# A nanobody against a bacteriocin-protection protein

The target is a bacterial protein annotated as bacteriocin-protection, YdeI or OmpD-associated: MNEPGLEQVRAAKADGRWDNANTASELNVPEDFLAALEDNPEAKRFFDTLNKSSRYVIAHELTNAKKTVTRKKRFNKFLNMLLRGAKP

The starting nanobody, numbered sequentially along its chain: QVQLQESGGGLVQAGGSLKLSCTASGLISYIATMGWFRQIARKKREFVASIETESGTTNYLDSVKGRFIISRDDAKNTLYLQMNSLKPEDTAVYYCAAIVLREIGYRIGGPIYWGQGTQVTVSS

The two are predicted to dock like this:
């Protein structure tokens, strides 16, 4: 038997009602980068300390990379910055 | 898919030197960055040094700058950490790490790989 409250939380996240301080049309950090952070606890801890503007830099640069080779270089750059504790 | 084997740890007196090695094998062409981390007793693992495989760009923890030198021998697929002017505070288990980046469709993924660690002990 599913809990009704759990379904409401999932629905809120799915339709953007979950508060992440973003409004409609705001860029989010790509899912593959978030997944890489879950495999890198040191980078994840530092990422969690970043403000919105620093997170936006990562999201913008990864989303707007036109070539896959460029996106991979930016991905590596940001992951390494977070691993060493450097702000983007 | 990537295996890392560290060597070169040991006991050394303060002011001494050690050179750590880490040999990578397996699908090494996907390694984007290699690095050294250390775990001091009862503390979280901390970044020590890194080198990007394409650019050769290096980065160092501030407390080791000027004392530690990271380098890579591409022909041997081996990462080195030359540790000079060692202090008791450098006592830790040192881990080799490799960041693998693969493109799977549009997504980028791949795990970070860790070596087993090698103990460095600096006596006063």
């Amino acid at each position: 038997m599913n809990e009704p409250g759990l379904e409401q939380v999932r629905a809120a996240k799915a339709d953007g009602r979950w508060d992440n301080a973003n409004t409609a049309s705001e860029l989010n950090v790509p899912e593959d980068f978030l997944a890489a952070l879950e495999d890198n606890p040191e980078a994840k801890r530092f990422f969690d300390t970043l403000n919105k503007s620093s997170r936006y830099v990562i999201a913008h640069e990864l989303t707007n990379a036109k070539k896959t080779v460029t996106r991979k270089k930016r991905f590596n750059k940001f992951l390494n910055m977070l691993l060493r504790g450097a702000k983007p | 898919q990537v295996q890392l084997q560290e060597s070169g740890g040991g006991l050394v007196q303060a002011g001494g030197s050690l050179k750590l090695s880490c040999t990578a094998s397996g699908l090494i062409s996907y390694i984007a960055t290699m690095g050294w981390f250390r775990q001091i007793a009862r503390k979280k693992r901390e970044f020590v040094a890194s080198i990007e495989t394409e650019s050769g760009t290096t980065n160092y923890l501030d407390s080791v700058k000027g004392r530690f030198i990271i380098s890579r021998d591409d022909a041997k697929n081996t990462l080195y950490l030359q540790m000079n002017s060692l202090k008791p505070e450098d006592t830790a288990v040192y881990y080799c790490a490799a960041i693998v980046l693969r493109e799977i469709g549009y997504r980028i993924g791949g795990p970070i790989y860790w070596g087993q660690g090698t103990q460095v002990t600096v006596s006063s």

All structures and outcomes here are computed rather than measured, with each effect judged by comparing predicted interfaces.

## The CDR3 loop

We begin with I104R in the binder's CDR3, and it is a predicted gain. Neither side chain keeps a steady contact with the target, so the contacts do not explain the result. This variant becomes the parent, the best design so far, on which we build and against which we compare.

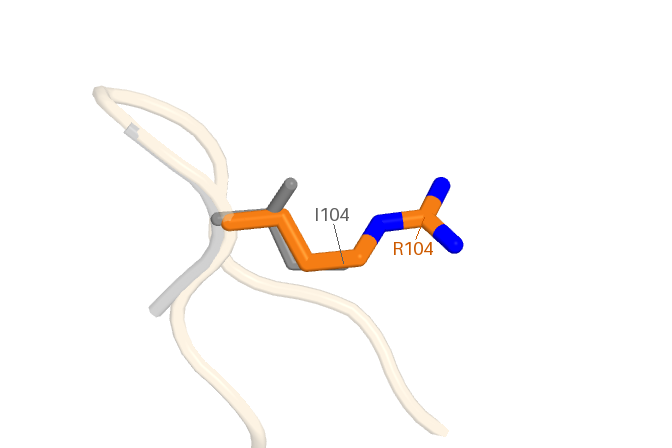
I104R, with no target residue near enough to draw; close-ups show old side chains in gray, new ones in orange and target residues in blue. These views use one predicted model apiece and draw its polar contacts as dashes; the text goes by what most predictions agree on, which may be fewer bonds.

Next comes E103Q/G110A, which the calculation favors. E103 lay against target K72, whereas the neutral glutamine hydrogen-bonds to the backbone of target T68. Glycine 110 had no steady contact, and alanine now sets a methyl group against the ring of target F75. Either change could be responsible, and both join the parent.

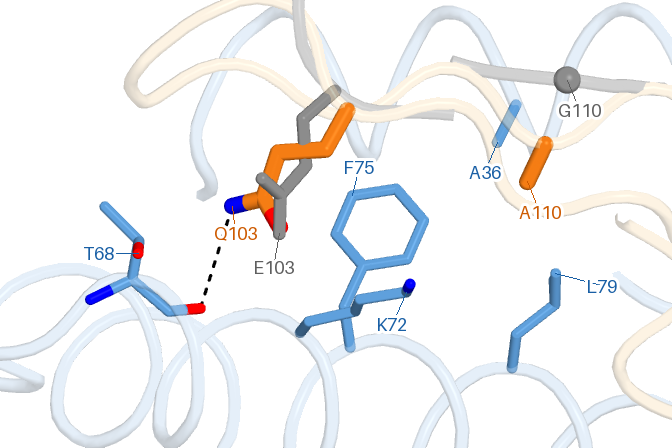
E103Q/G110A with target A36, T68, K72, F75 and L79.

I99V/I108V is predicted to bind far more weakly. In the parent, I99 rests on target L79 and L83, while I108 meets target R71, K72 and F75 and hydrogen-bonds through its backbone to target D32. The variant cannot be placed reliably. Trimming a carbon from each side chain may loosen their hydrophobic fit.

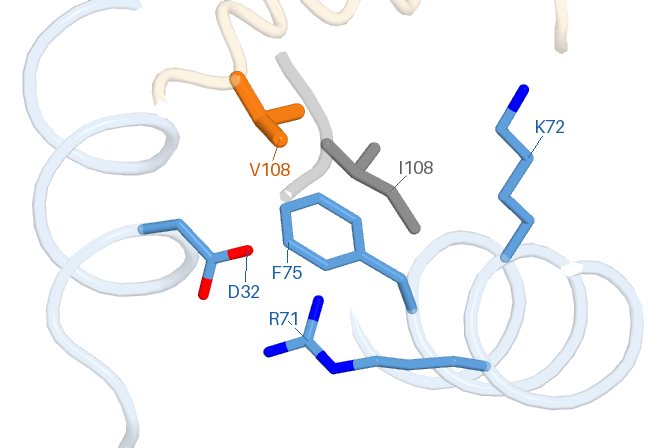
I108V with target D32, R71, K72 and F75.

## CDR1 and its partners along the target's helices

With T33M/I112V, we see a large predicted loss. The parent's T33, in CDR1, hydrogen-bonds to target N76 and N80, and its I112 leans on N40 in a target loop. Methionine has no hydroxyl to offer, but with two replacements and no dependable structure, we cannot assign the blame.

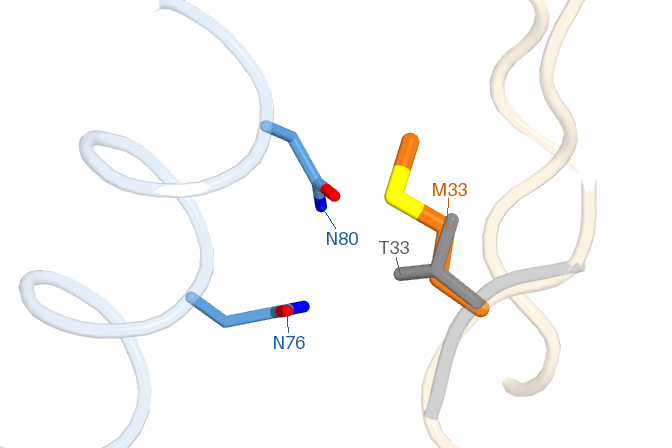
T33M, laid onto the parent's pose, with target N76 and N80.

Taken alone, I112V is a poorer predicted binder. Valine still reaches target N40, though it probably fills the space less well. The drop is milder than for the pair, suggesting that T33M added a cost.

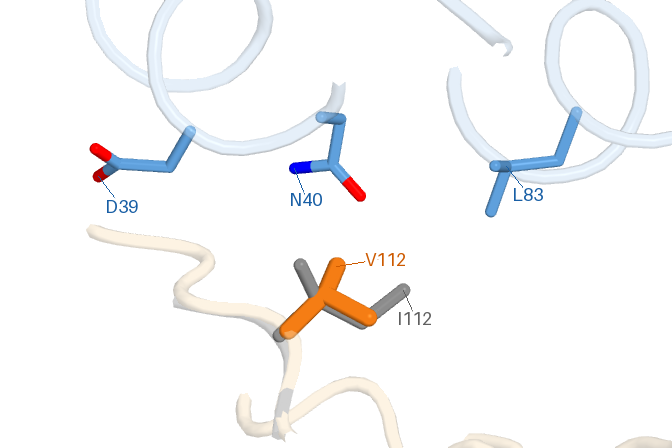
I112V with target D39, N40 and L83.

The calculation strongly disfavors T33H, which yields no trustworthy binding arrangement. Histidine can form hydrogen bonds, but its ring is much bulkier than threonine. Together with the methionine variant, this suggests that target N76 and N80 suit a small polar partner.

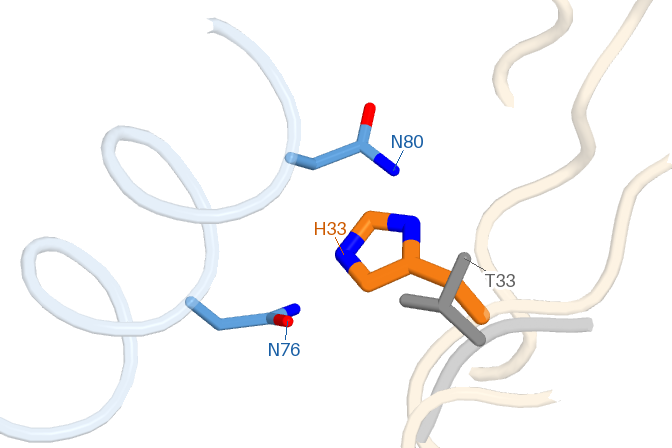
T33H with target N76 and N80.

One position earlier, A32S leaves predicted binding about the same. Alanine only grazed target N76; serine hydrogen-bonds to it, and binder F37 picks up target E42. The new bond may merely repay the cost of taking a hydroxyl out of water. We keep alanine.

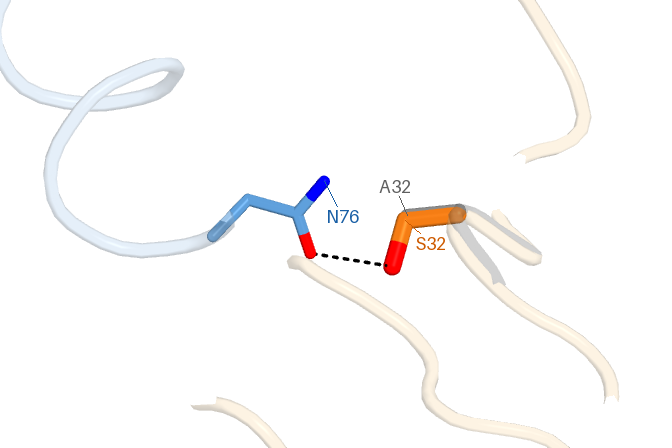
A32S with target N76.

E52D/A110Q is expected to reduce affinity sharply. In the parent, E52 of CDR2 only brushes target N76 and N80, while A110 sits against target F75. The variant's placement is uncertain. A long polar glutamine may not fit where a methyl did, although the shortened acid could also matter.

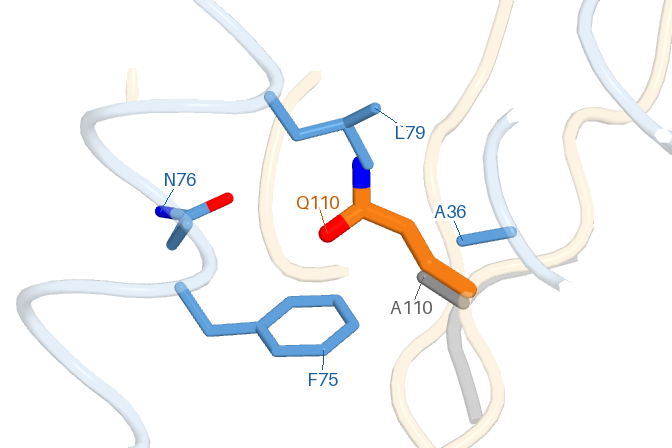
A110Q, laid onto the parent's pose, with target A36, F75, N76 and L79.

Back in CDR3, I112H is a much poorer predicted binder. Isoleucine lay against target N40, and with histidine the complex no longer has a clear geometry. A flat, polar ring seems a poor substitute for a branched hydrocarbon here.

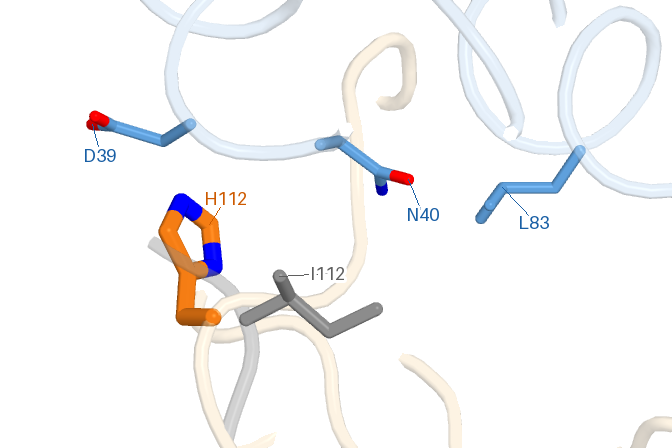
I112H, laid onto the parent's pose, with target D39, N40 and L83.

For A110T/I112L, the predicted loss is large. No reliable structure shows what becomes of the parent's contacts with target F75 and N40. Threonine adds bulk at 110 and leucine moves the branch point at 112, so either could spoil a close fit.

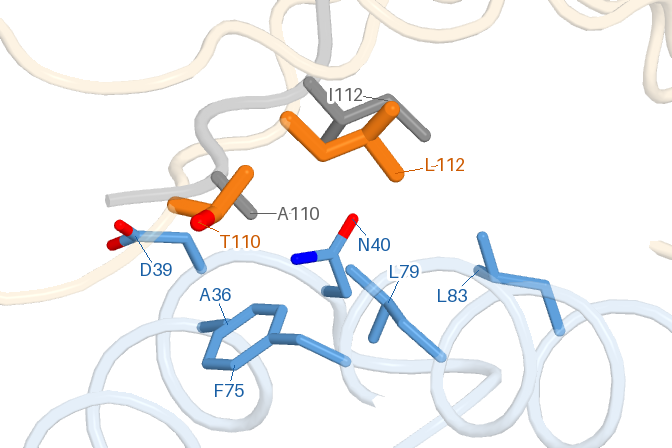
A110T/I112L with target A36, D39, N40, F75, L79 and L83.

## CDR2 and the middle of CDR3

N59I/Y106F is strongly disfavored by the calculation. Position 59, in CDR2, stays against target R84. Phenylalanine 106 keeps tyrosine's contact and backbone hydrogen bond with target R71 and adds target T68, but without the hydroxyl it loses the bond to the backbone of target A65. Binder K44 also leaves target R45.

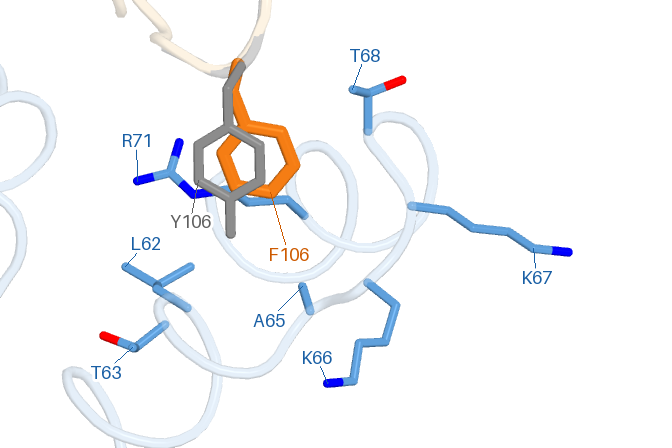
Y106F with target residues including A65, T68 and R71.

N59I by itself is predicted to bind far more weakly, so it suffices for a large loss. Isoleucine still meets target R84, but other contacts disappear: binder T33 against target N80, binder F37 against target L83, and binder K44 against target R45. The replacement appears to shift how the nanobody sits.

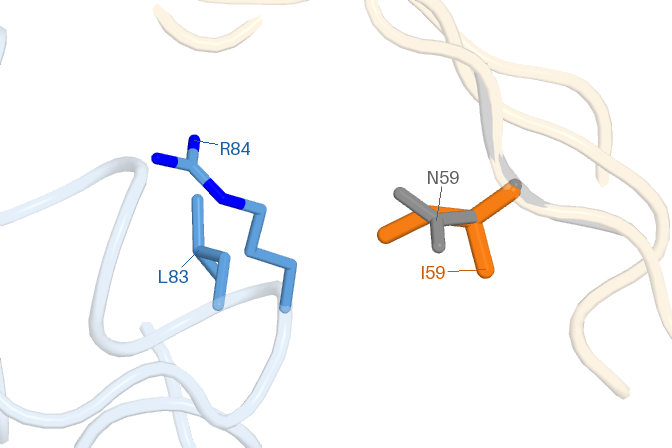
N59I, with the parent laid onto the new pose, beside target L83 and R84.

Q103D brings a large predicted loss. Glutamine hydrogen-bonded to the backbone of target T68, whereas aspartate only skims T68 and K72. Binder Y106 also loses its backbone bond to target R71. Aspartate is shorter and lacks an amide donor, and a nearby lysine apparently does not compensate.

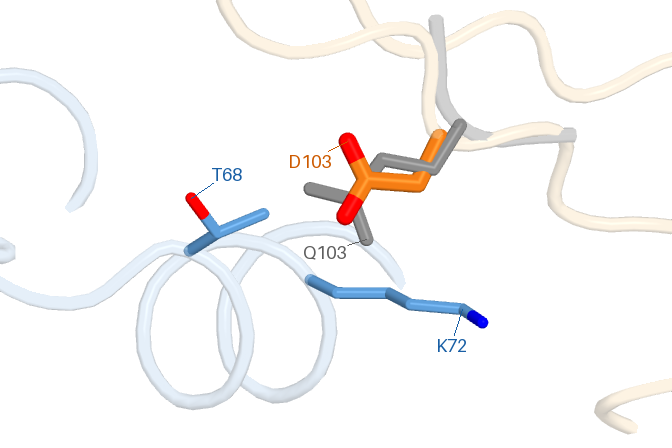
Q103D with target T68 and K72.

Y106F/I108V makes no appreciable predicted difference, and the parent stays. Phenylalanine gives up the bond to target A65 but spreads over target K66, K67 and T68 while holding R71. Valine keeps target D32, K72 and F75 but loses R71. Elsewhere, binder Q103 settles against target T68, while binder T33 loses its bond to N76 and L101 leaves F75. Since valine is tolerated at 108 here, suspicion for the earlier I99V/I108V result falls on I99V.

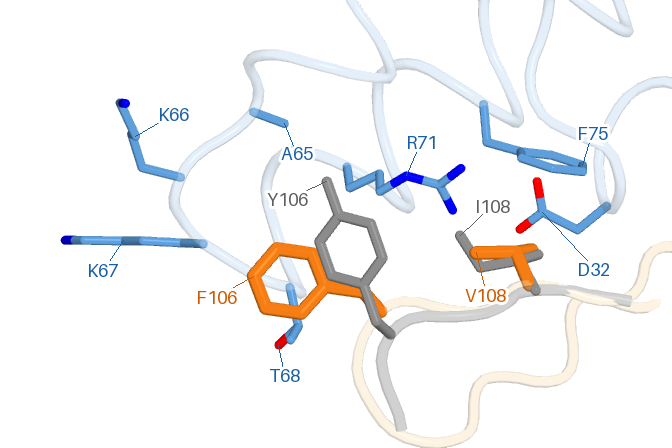
Y106F/I108V with target D32, A65, K66, K67, T68, R71 and F75.

N59V is expected to reduce affinity greatly. Valine remains against target R84, and new contacts appear, including a salt bridge from binder E52 to R84. Yet binder T33 loses its bond to target N76 and its close fit with N80, and binder F37 leaves target L83. As with isoleucine, a branched hydrophobic residue in place of the polar amide seems to unsettle neighboring contacts.

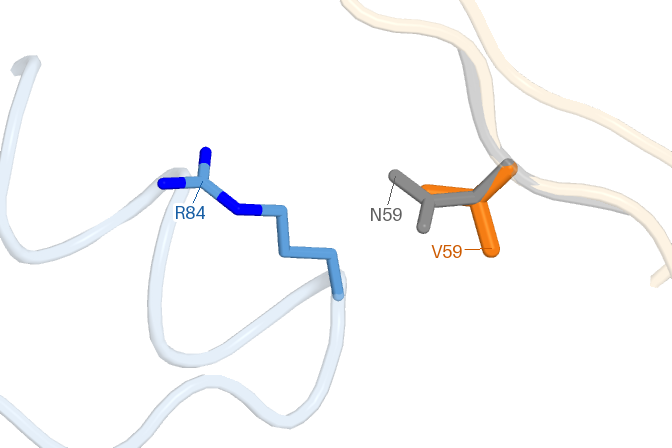
N59V, with the parent laid onto the new pose, beside target R84.

## CDR3 from position 101 to 111

The calculation strongly disfavors L101S/G105A. The parent's L101 nestles among target K72, F75 and N76, and G105 passes lightly by target T68. The variant has no well-defined placement. Serine removes hydrophobic bulk and alanine restricts the backbone, and either might be costly.

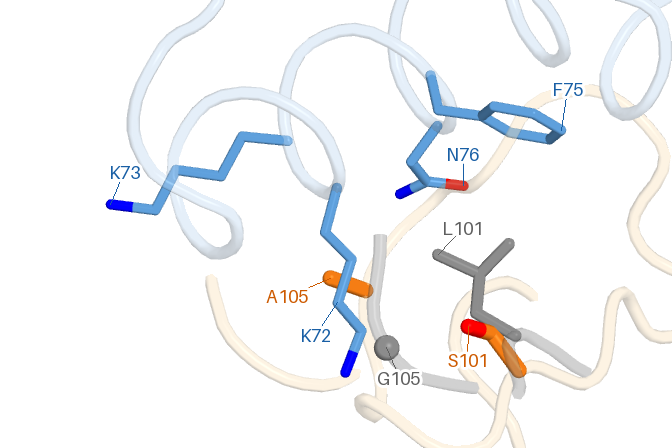
L101S/G105A, laid onto the parent's pose, with target K72, K73, F75 and N76.

Y106L/P111N is predicted to bind more tightly. Leucine gives up tyrosine's hydrogen bonds to target A65 and R71 and only brushes target D32 and R71. Asparagine just reaches target D39, where proline had no steady contact.

Elsewhere, binder A32 gains contact and a backbone hydrogen bond with target N76, and binder I99 takes up target N80. Binder T33 releases N80, and binder W114 leaves target E42. The benefit may come from this resettling, though neither replacement can be credited alone. Both enter the parent.

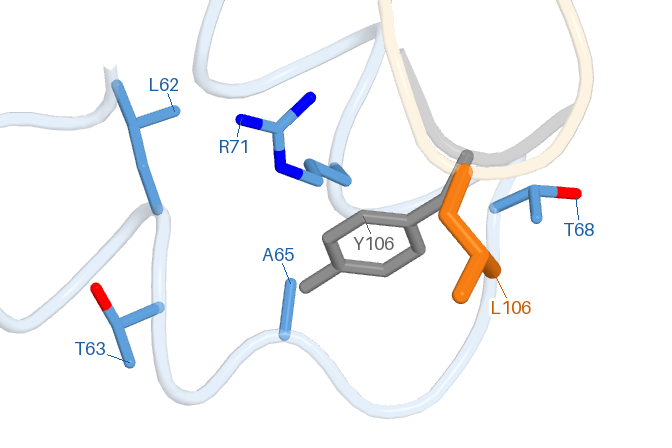
Y106L with target L62, T63, A65, T68 and R71.

On this parent, L101S/L106N is a far poorer predicted binder. Serine hydrogen-bonds to target N76 and, through its backbone, to K72, but leucine's snug contact with those residues and F75 is gone. Position 106 remains marginal near target R71. Binder A32 and T33 both lose their bonds to N76. Both variants carrying serine at 101 suggest a need for hydrophobic bulk, although neither isolates it.

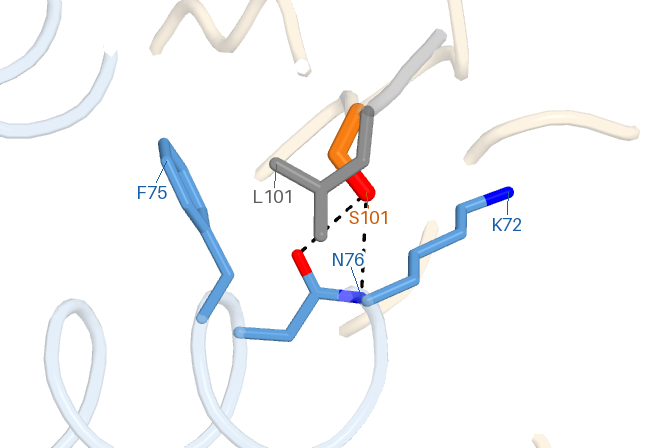
L101S with target K72, F75 and N76.

L101F/R107E is expected to reduce affinity. Phenylalanine retains target K72, F75 and N76, while glutamate replaces arginine against target D32, putting like charges together. Binder T33 regains target N80 and binder E54 forms a salt bridge with K72, but the contacts of binder A32 with N76 and I99 with N80 vanish. Charge repulsion or the larger ring could be responsible.

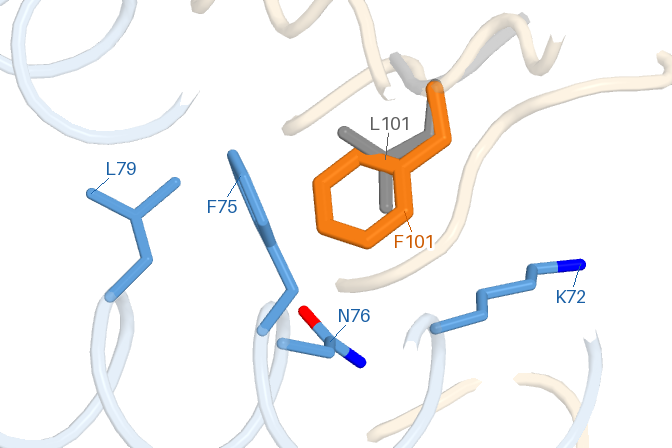
L101F, with the parent laid onto the new pose, beside target K72, F75, N76 and L79.

## What this target wants from a binder

The best design carries E103Q/I104R/Y106L/G110A/P111N. It is a far better predicted binder than the starting nanobody, and its interface is modelled with confidence: QVQLQESGGGLVQAGGSLKLSCTASGLISYIATMGWFRQIARKKREFVASIETESGTTNYLDSVKGRFIISRDDAKNTLYLQMNSLKPEDTAVYYCAAIVLRQRGLRIGANIYWGQGTQVTVSS

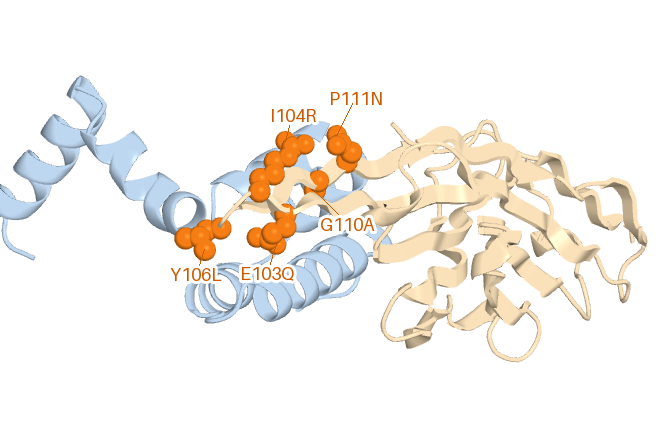
The final complex, with the target in pale blue, the binder in pale orange and side chains that differ from the start as orange spheres.

The predictions favor aliphatic CDR3 side chains along the target's helical face at F75, L79 and L83. That means isoleucine at binder positions 99 and 112, leucine at 101 and a small alanine at 110. Isoleucine at 108 covers target K72 and F75 and bonds through its backbone to D32, with valine tolerated in the Y106F/I108V pair. Framework F37 and F47 extend the surface to target L83 and R84.

Around this core, the calculation prefers small residues at binder 32 and 33 facing target N76, asparagine at 59 beside target R84, and glutamine over aspartate at 103. R107 stays beside the target's acidic D32. R104, L106 and N111 belong to favored variants despite making little direct contact.

The predictions argue against bulk at 33, branched hydrophobic residues at 59, and valine or histidine at 112. Less certainly, because the replacements came in pairs, they discourage shrinking 99 or 101, enlarging 110 and placing an acid at 107. An added hydrogen bond or salt bridge is no assurance of a predicted gain, especially when neighboring contacts are lost.